# Reading a nanobody interface with a DUF1476 protein

The target is a DUF1476 domain-containing protein from Hyphomicrobiales, possibly one domain of it: MTTFDKREEAFEKQFVMDEELKFKAAARRNRLLGLWAAERLGLAGTEADSYARQVVVAEFDEGGDNAVVAKVNGDLAAKGVNPGEEEIRARMDELMAKAVAQVKAGL

The starting binder is a 123-residue nanobody: QVQLQESGGGLVQAGGSLRVSCAASGRTSSILQVAWFRQAPGKEREFLAAMVLRAYTKYGDSVRGRFTISRDYAKNSVDLQLDGLRPEDTAVYYCAAGDNIDLDWGPGGFDYWGQGTQVTVSS

Folding the sequences together gives this model.
């Protein structure tokens, strides 16, 4: 049995090549996006956590980033908060960097 | 409430193959991940493989290359194909399911368990 200790050097390069890290980072990004949106939907506590989970599921069950953008933009628009898909995608890009760092740190 | 039912276990000769299946019923929309574990007498449950929705598959180190997890959409089941079986693979094989967003692969990361199906590999 082989056990690998991964070093934290050049984590973006390693991230591109590591499928488990890529999956965890995308899931974390979507949880962070969901929490961001939940605040604007007036959700807190367990309701905010449940919403964030739905955002994570949207990517992995139905169709990637497009499904996430559509869900979050649609939910916010239904509440009268109309950011538009471009803003949601920009937010996702910002959150991906944070998500990668958190996953690499074991958070 | 989720119920899990395993099937497909049995007796097989060393070097042979089996396919075990896990069917879920109840509130299956709450399930994020489905995994297979096994437990031999006197040992702890061992992680074998997991699927997270349609997106990600993880294998335990001891079975990498010999076992394959897959989803059968016609049966709405998560299957584990067991190839190259050895007497050491004799165990009860358990299906587990969870809704944990943190993707914990230990037994404690799964909320629902099936009753298990016996796989016996003769020498």
């Amino acid at each position: 049995m082989t056990t690998f200790d991964k070093r934290e050097e050049a984590f973006e390069k390693q991230f591109v090549m590591d499928e488990e890290l890529k999956f965890k980072a995308a899931a974390r990004r979507n949880r962070l996006l969901g929490l961001w949106a939940a605040e604007r939907l007036g959700l807190a506590g367990t309701e905010a956590d449940s919403y964030a989970r739905q955002v994570v599921v949207a990517e992995f069950d139905e169709g990637g980033d497009n499904a996430v953008v559509a869900k979050v933009n649609g939910d916010l628009a239904a509440k009268g908060v109309n950011p538009g898909e471009e803003e949601i995608r920009a937010r996702m890009d910002e959150l991906m960097a944070k998500a990668v760092a958190q996953v690499k740190a074991g958070l | 409430q989720v119920q899990l039912q395993e099937s497909g276990g049995g007796l097989v000769q060393a070097g042979g193959s089996l396919r075990v299946s896990c069917a879920a019923s109840g509130r299956t929309s709450s399930i994020l991940q489905v995994a297979w574990f096994r437990q031999a007498p006197g040992k702890e449950r061992e992680f074998l493989a997991a699927m997270v929705l349609r997106a990600y598959t993880k294998y335990g180190d001891s079975v990498r290359g010999r076992f394959t997890i897959s989803r059968d959409y016609a049966k709405n089941s998560v299957d584990l194909q067991l190839d190259g079986l050895r007497p050491e693979d004799t165990a009860v094989y358990y299906c587990a399911a969870g809704d944990n967003i943190d993707l914990d692969w230990g037994p404690g990361g799964f909320d629902y368990w099936g009753q298990g199906t016996q796989v016996t590999v003769s020498s």

The site is mostly helical. On the target, hydrophobic Phe23, Ala27, Val56, Val57 and Phe60 lie among charged residues such as Glu20, Lys24, Arg28, Arg31 and Arg53. At the outset, the binder's CDR2 loop rests against target Phe23 and Phe60, with its Tyr56 and Lys58 reaching target Glu20. CDR3 meets target Phe23, Arg31 and Val56, and CDR1 reaches target Arg53.

All structures and binding outcomes here are computational predictions, not experimental measurements. Numbering is sequential along each chain and follows no antibody scheme. Each round mutates the binder and is compared with the parent sequence, the best design so far.

## The CDR1 and CDR2 loops

What happens in round 1, with Ser30 to Glu, Tyr56 to Phe and Asn100 to Thr?

The variant ranks about level with the parent sequence, which is kept. In CDR1, Glu30 only grazes target Arg53, where serine made a backbone hydrogen bond. In CDR2, Phe56 still lies against target Glu20 and Phe23 but lacks the hydroxyl that bonded to Glu20. CDR3 position 100 has no lasting contact either way. Binder Asp102 and Leu103 gain contacts, so losses and gains may cancel.

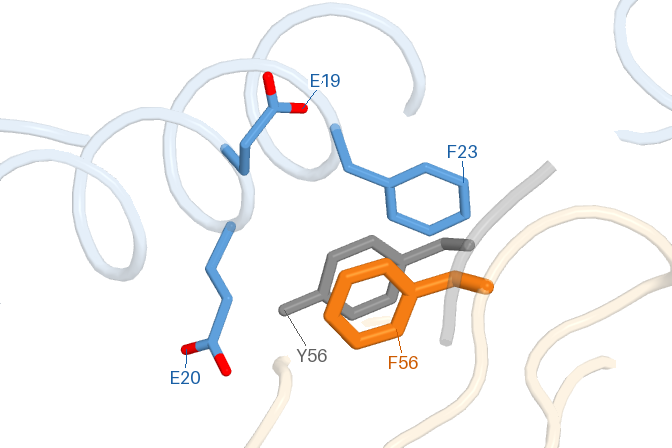
Tyr56 to Phe near target Glu19, Glu20 and Phe23, with the old side chain gray, the new one orange and target residues blue. The close-ups each come from a single predicted structure, whose polar contacts are dashed; the text goes by what most predictions agree on, which may be fewer bonds.

How does Ser30 to Asp fare in round 2?

It is predicted to be neutral and is not kept. A salt bridge to target Arg53 replaces the backbone hydrogen bond. Charged groups give up favorable contact with water when they pair, which may explain why nothing is gained.

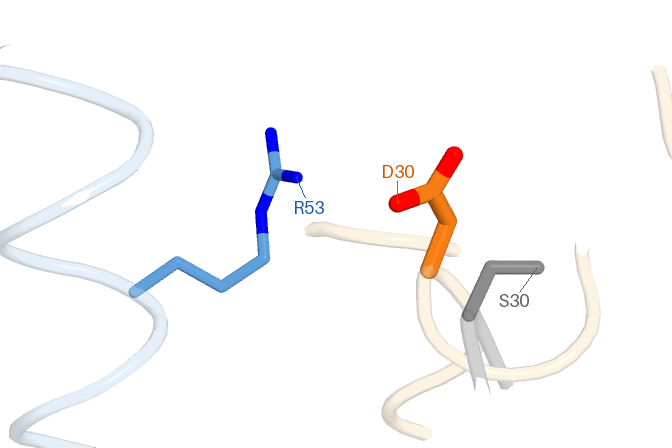
Ser30 to Asp beside target Arg53.

## CDR3 and the surface around target Phe23

Round 3 changes Asp99 to Trp. What follows?

Predicted binding is much stronger, and this becomes the parent sequence. At the base of CDR3, aspartate hardly reached target Arg53, whereas tryptophan lies against target Arg53, Val56 and Val57. Its broad ring plausibly covers both the valines and the arginine's hydrocarbon stem. The binder also shifts, bringing its Leu32 to target Phe23 and its Ile101 to target Arg28, so the benefit may extend beyond one side chain.

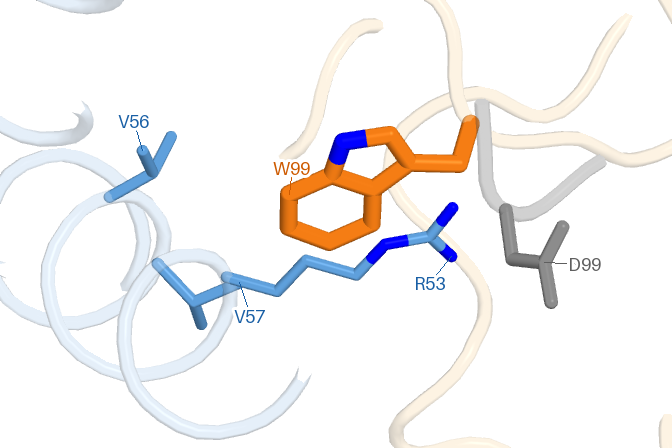
Asp99 to Trp with target Arg53, Val56 and Val57.

What comes of Leu53 to Phe, Leu103 to Tyr and Trp105 to Tyr in round 4?

The combination ranks far lower and is dropped. The model cannot place the binder reliably. In the parent sequence, Leu53 of CDR2 touches target Val57 and Phe60, Leu103 of CDR3 touches target Glu20, Phe23 and Lys24, and Trp105 just brushes Glu20. Rings may fit poorly where the leucines sit, but no single mutation can be blamed.

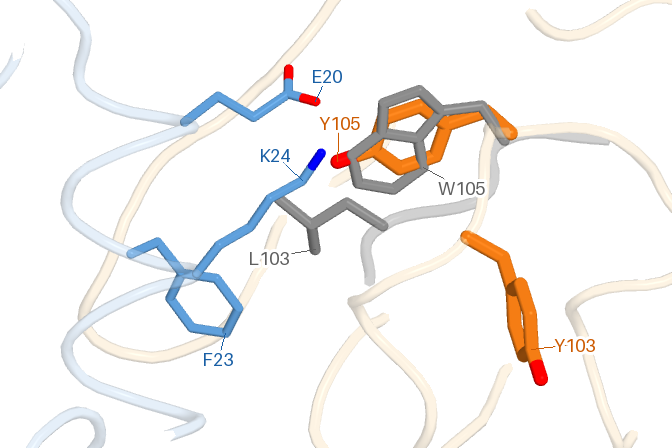
Leu103 to Tyr and Trp105 to Tyr, laid onto the earlier design's pose, near target Glu20, Phe23 and Lys24.

Does Leu32 to Phe change the ranking in round 5?

Hardly at all, so the parent sequence stands. This CDR1 residue keeps its contact with target Phe23 and adds target Val56. There seems to be room for a ring, though the extra contact brings no predicted advantage.

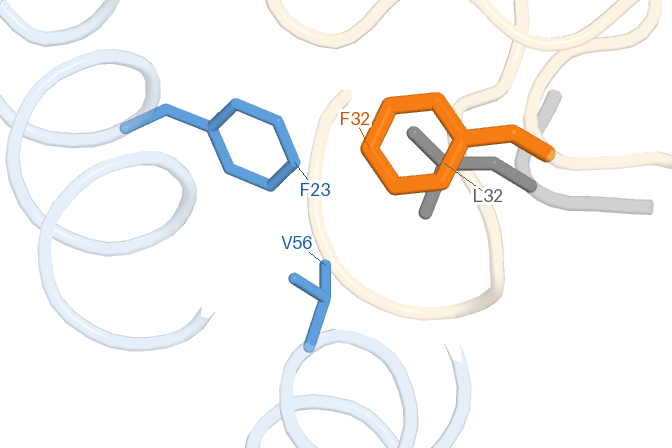
Leu32 to Phe with target Phe23 and Val56.

What is the effect of Ala55 to Lys in round 6?

It is expected to hurt and is set aside. The CDR2 alanine nestles against target Phe23 and Phe60, while lysine keeps only Phe60. Binder Ile101 also loses target Arg28. With these neighbors, the long, charged side chain may disturb how the binder sits.

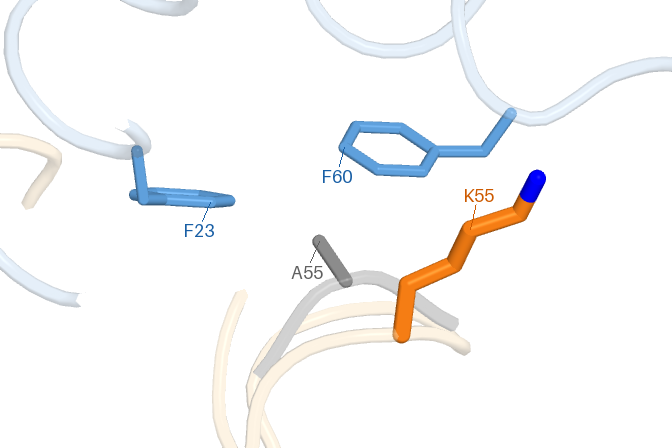
Ala55 to Lys with target Phe23 and Phe60.

In round 7, how does Trp105 to Lys compare?

It is predicted to be strongly deleterious and is discarded. Tryptophan only skims target Glu20, and lysine could in principle pair with that acid, yet no reliable complex emerges. The contacts do not explain this. The ring may support the shape of CDR3.

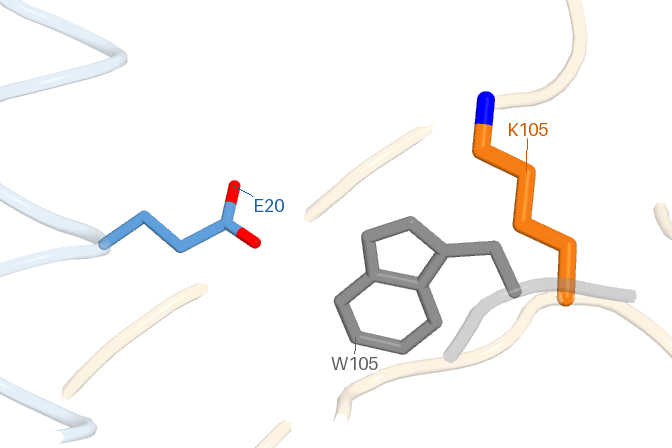
Trp105 to Lys near target Glu20.

Round 8 combines Val52 to Trp, Arg54 to Lys and Leu103 to Asn. Where does it rank?

Far below the parent sequence, which stays. The binder's position becomes uncertain. Before the change, its Val52 and Leu103 both touch target Phe23, while its Arg54 has a backbone hydrogen bond with target Phe60 and a salt bridge to target Glu62. Crowding by tryptophan or lost hydrophobic contact at 103 could be responsible, but the effects cannot be separated.

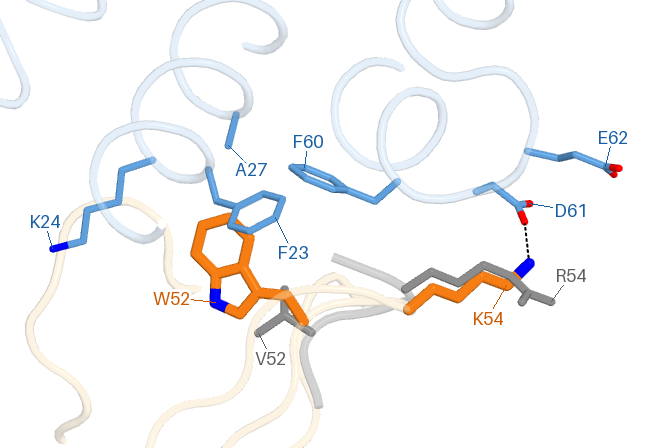
Arg54 to Lys and Val52 to Trp amid target Phe23, Lys24, Ala27, Phe60, Asp61 and Glu62.

## Around target Val56, Val57 and Phe60

What does Leu32 to Tyr do in round 9?

The mutation is predicted to be beneficial and joins the parent sequence. Position 32 trades target Phe23 for target Val56. Elsewhere, binder Tyr56 regains target Phe23 and binder Trp105 forms a hydrogen bond to target Glu20, while binder Arg54 lets go of target Glu62. Since phenylalanine was neutral, the hydroxyl seems to matter. It has no identified bonding partner on the target, so its effect may be indirect.

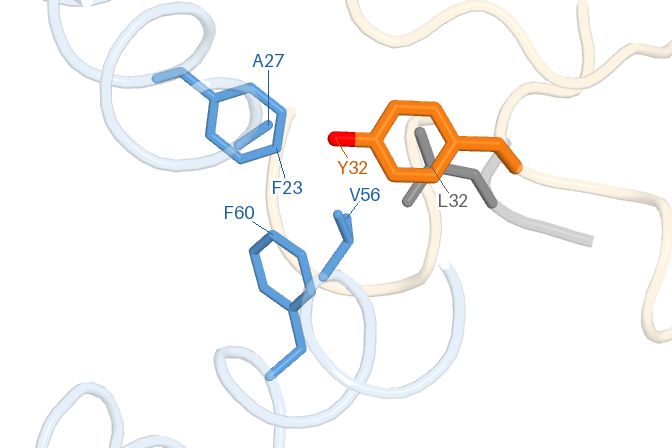
Leu32 to Tyr with target Phe23, Ala27, Val56 and Phe60.

And Leu53 to Trp, in round 10?

Predicted binding is essentially unchanged, and leucine stays. Tryptophan reaches target Val57 as well as the Phe60 that leucine touches, and binder Tyr32 also meets Phe60. This hydrophobic patch appears to accept a larger residue without rewarding that change alone.

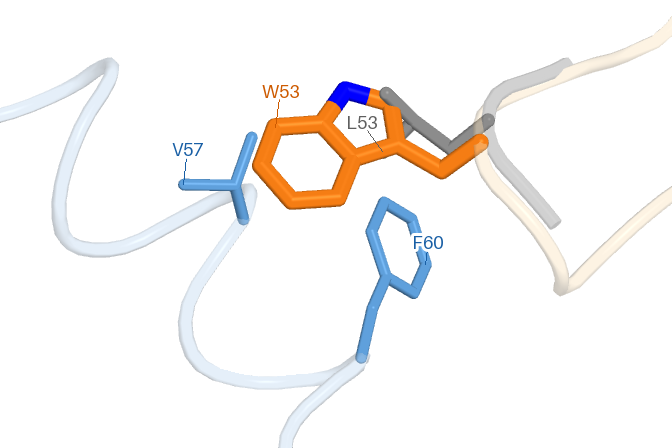
Leu53 to Trp with target Val57 and Phe60.

How does round 11 turn out, with Trp99 to Glu?

The variant ranks much lower and is rejected. Tryptophan rests on target Arg53 and Val57, but glutamate scarcely reaches the arginine despite its opposite charge. Binder Ile101 loses target Arg28, and the Trp105 hydrogen bond disappears. An acid is probably a poor cover for this partly hydrophobic surface.

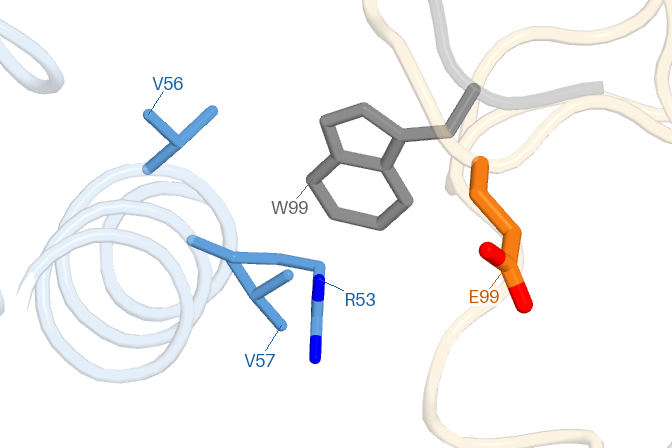
Trp99 to Glu near target Arg53, Val56 and Val57.

What about Trp99 to Tyr in round 12?

Predicted binding is much weaker, so tryptophan remains. Tyrosine touches target Arg53, Val56 and Val57, so its own contacts do not explain the drop. However, binder Ala55 loses target Phe23, and binder Tyr56 loses its hydrogen bond to target Glu20. Tryptophan's size and shape may help seat the whole binder.

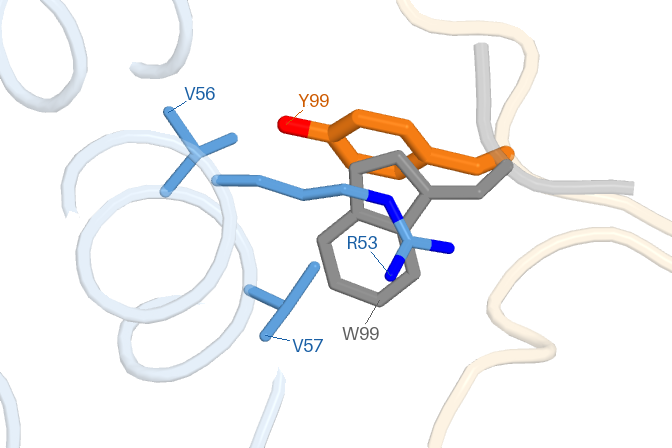
Trp99 to Tyr with target Arg53, Val56 and Val57, the old binder laid onto the new pose.

## CDR3 near target Arg28 and Arg31

What results from Tyr32 to Met, Ile101 to Asp and Leu103 to Asn in round 13?

Together they are expected to hurt badly, and none is retained. The model finds no convincing arrangement. In the parent sequence, Tyr32 covers target Val56, Ile101 lies against target Ala27, Arg28 and Arg31, and Leu103 meets target Phe23 and Lys24. Making the latter two polar may remove important packing, even with arginines near the new acid, though individual effects are unknown.

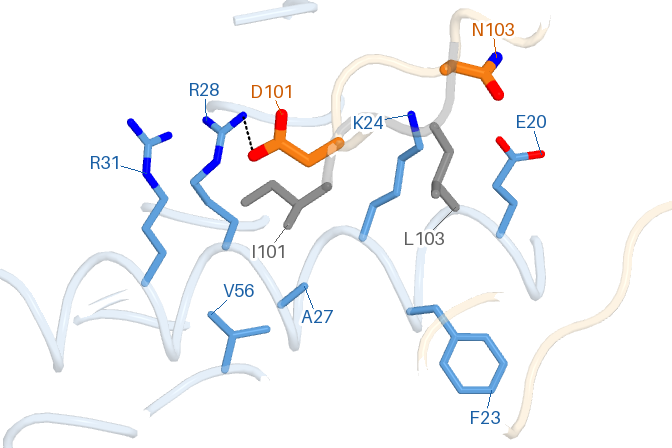
Ile101 to Asp and Leu103 to Asn near target Glu20, Phe23, Lys24, Ala27, Arg28, Arg31 and Val56.

Round 14 takes Asp102 to Ile. What is the outcome?

The design falls far down the ranking and is not kept. Aspartate forms a salt bridge with target Arg28, which isoleucine cannot do, and the modelled binder no longer settles in a dependable position. The charge pair probably matters, although aspartate may also shape the loop.

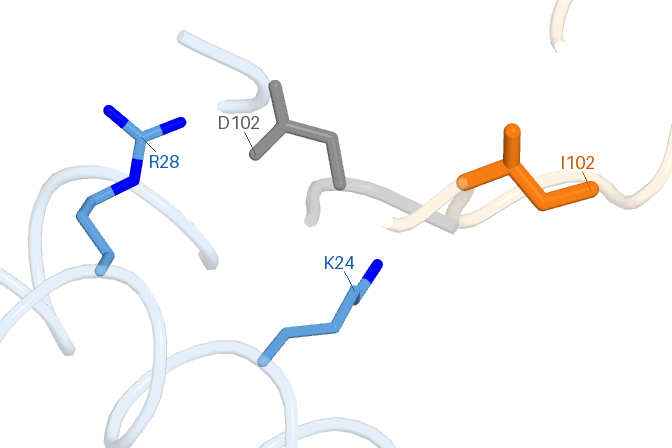
Asp102 to Ile, laid onto the earlier design's pose, near target Lys24 and Arg28.

How is Ile101 to Leu received in round 15?

It is predicted to be highly deleterious, leaving the parent sequence unchanged. Leucine touches target Val56 instead of target Ala27, Arg28 and Arg31. The two side chains are equal in size and similarly hydrophobic, so isoleucine's branch close to the backbone probably determines the fit.

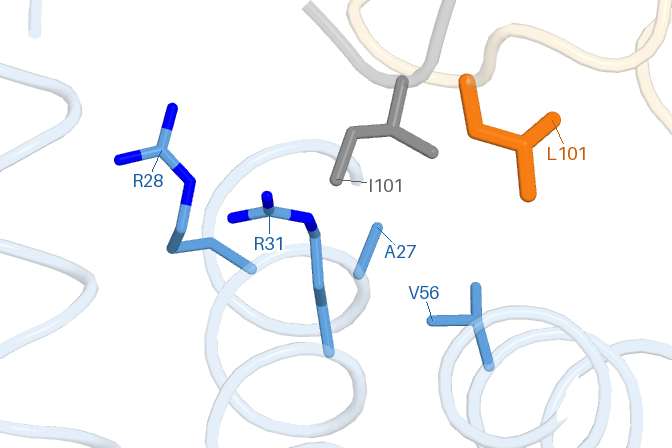
Ile101 to Leu with target Ala27, Arg28, Arg31 and Val56.

## CDR2 and the base of CDR3

Round 16 brings together Leu53 to Trp, Arg54 to Asn and Ala55 to Lys. How do they fare?

The variant ranks higher and becomes the parent sequence. Trp53 adds target Val57 to its contact with Phe60, Asn54 gives up arginine's salt bridge to target Asp61, and Lys55 touches target Phe23 and Phe60, as alanine did. Binder Tyr32 and Val52 also gain target Phe60, suggesting closer packing around that ring. Alone, Trp53 was neutral and Lys55 was deleterious in an earlier parent sequence. Asn54 is untested alone, so the credit belongs to the combination.

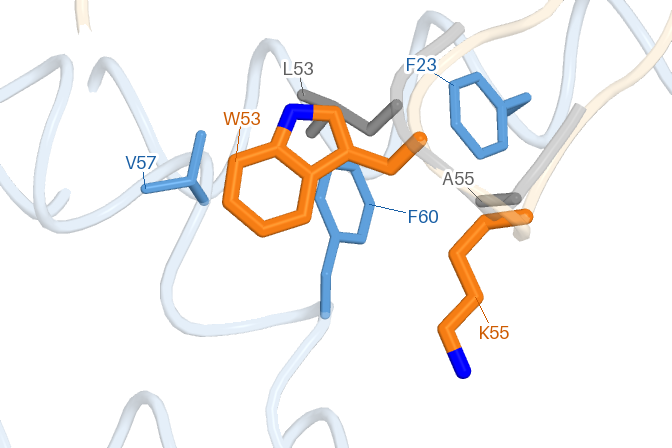
Ala55 to Lys and Leu53 to Trp with target Phe23, Val57 and Phe60.

What happens when round 17 changes Trp99 to Asp?

Predicted binding weakens sharply, and the mutation is dropped. Aspartate makes a salt bridge and a backbone hydrogen bond with target Arg53 but abandons target Val56 and Val57. Binder Lys55 also loses target Phe23, and binder Tyr56 loses its hydrogen bond. The charge pair apparently cannot replace tryptophan's broad packing.

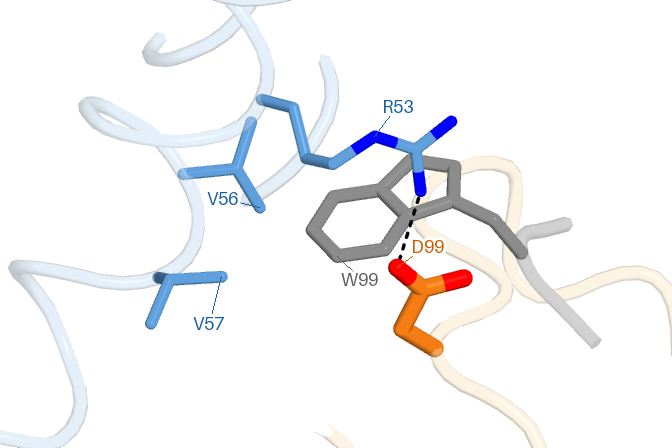
Trp99 to Asp with target Arg53, Val56 and Val57.

Where does Tyr56 to Met land in round 18?

It ranks lower, and tyrosine is kept. Methionine still touches target Glu20 and Phe23 but cannot make the hydrogen bond to Glu20. Phenylalanine also lacked that bond in the neutral round 1 combination, so losing the ring may contribute too.

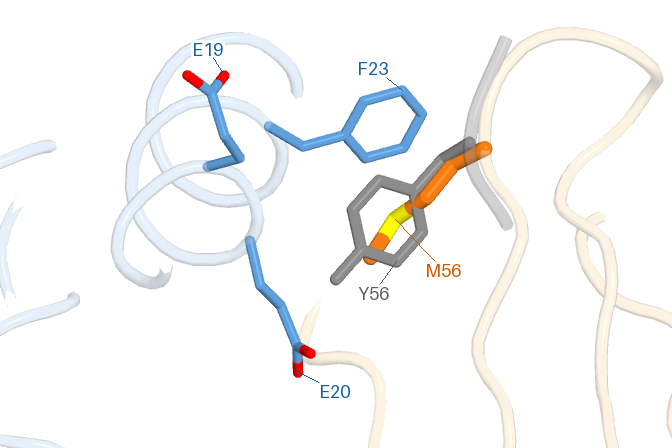
Tyr56 to Met near target Glu19, Glu20 and Phe23.

## The whole interface

The best design is that of round 16, carrying Leu32 to Tyr, Leu53 to Trp, Arg54 to Asn, Ala55 to Lys and Asp99 to Trp. It ranks far above the start, and its interface is predicted with confidence.

Its sequence is: QVQLQESGGGLVQAGGSLRVSCAASGRTSSIYQVAWFRQAPGKEREFLAAMVWNKYTKYGDSVRGRFTISRDYAKNSVDLQLDGLRPEDTAVYYCAAGWNIDLDWGPGGFDYWGQGTQVTVSS

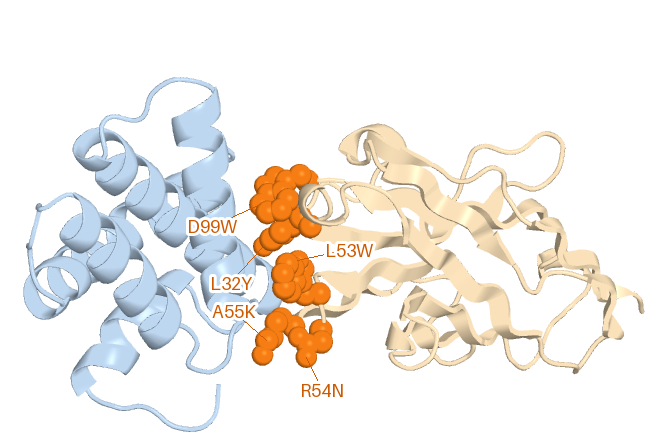
The whole final complex, with the target pale blue, the binder pale orange and side chains that differ from the start as orange spheres.

The predictions favor a binder that covers the target's hydrophobic patch with well-fitted side chains. Trp99 over target Arg53, Val56 and Val57 matters most clearly, along with Ile101 against target Ala27, Arg28 and Arg31. Tyr32 is preferred beside target Val56. Binder Val52, Trp53 and Lys55 surround target Phe60, with residues 53 to 55 favored as a set. Leu103 sits on target Phe23, though it was never changed alone.

Among polar contacts, the predictions favor an acid at binder position 102 facing target Arg28, and Tyr56 at target Glu20. Binder Trp105 and the untested Lys58 also engage that glutamate.

They disfavor acids or tyrosine at 99, leucine at 101, isoleucine at 102, lysine at 105, methionine at 56, and lysine at 55 on its own. Against this target, neither a new salt bridge nor a similar-looking side chain is enough to ensure good predicted binding.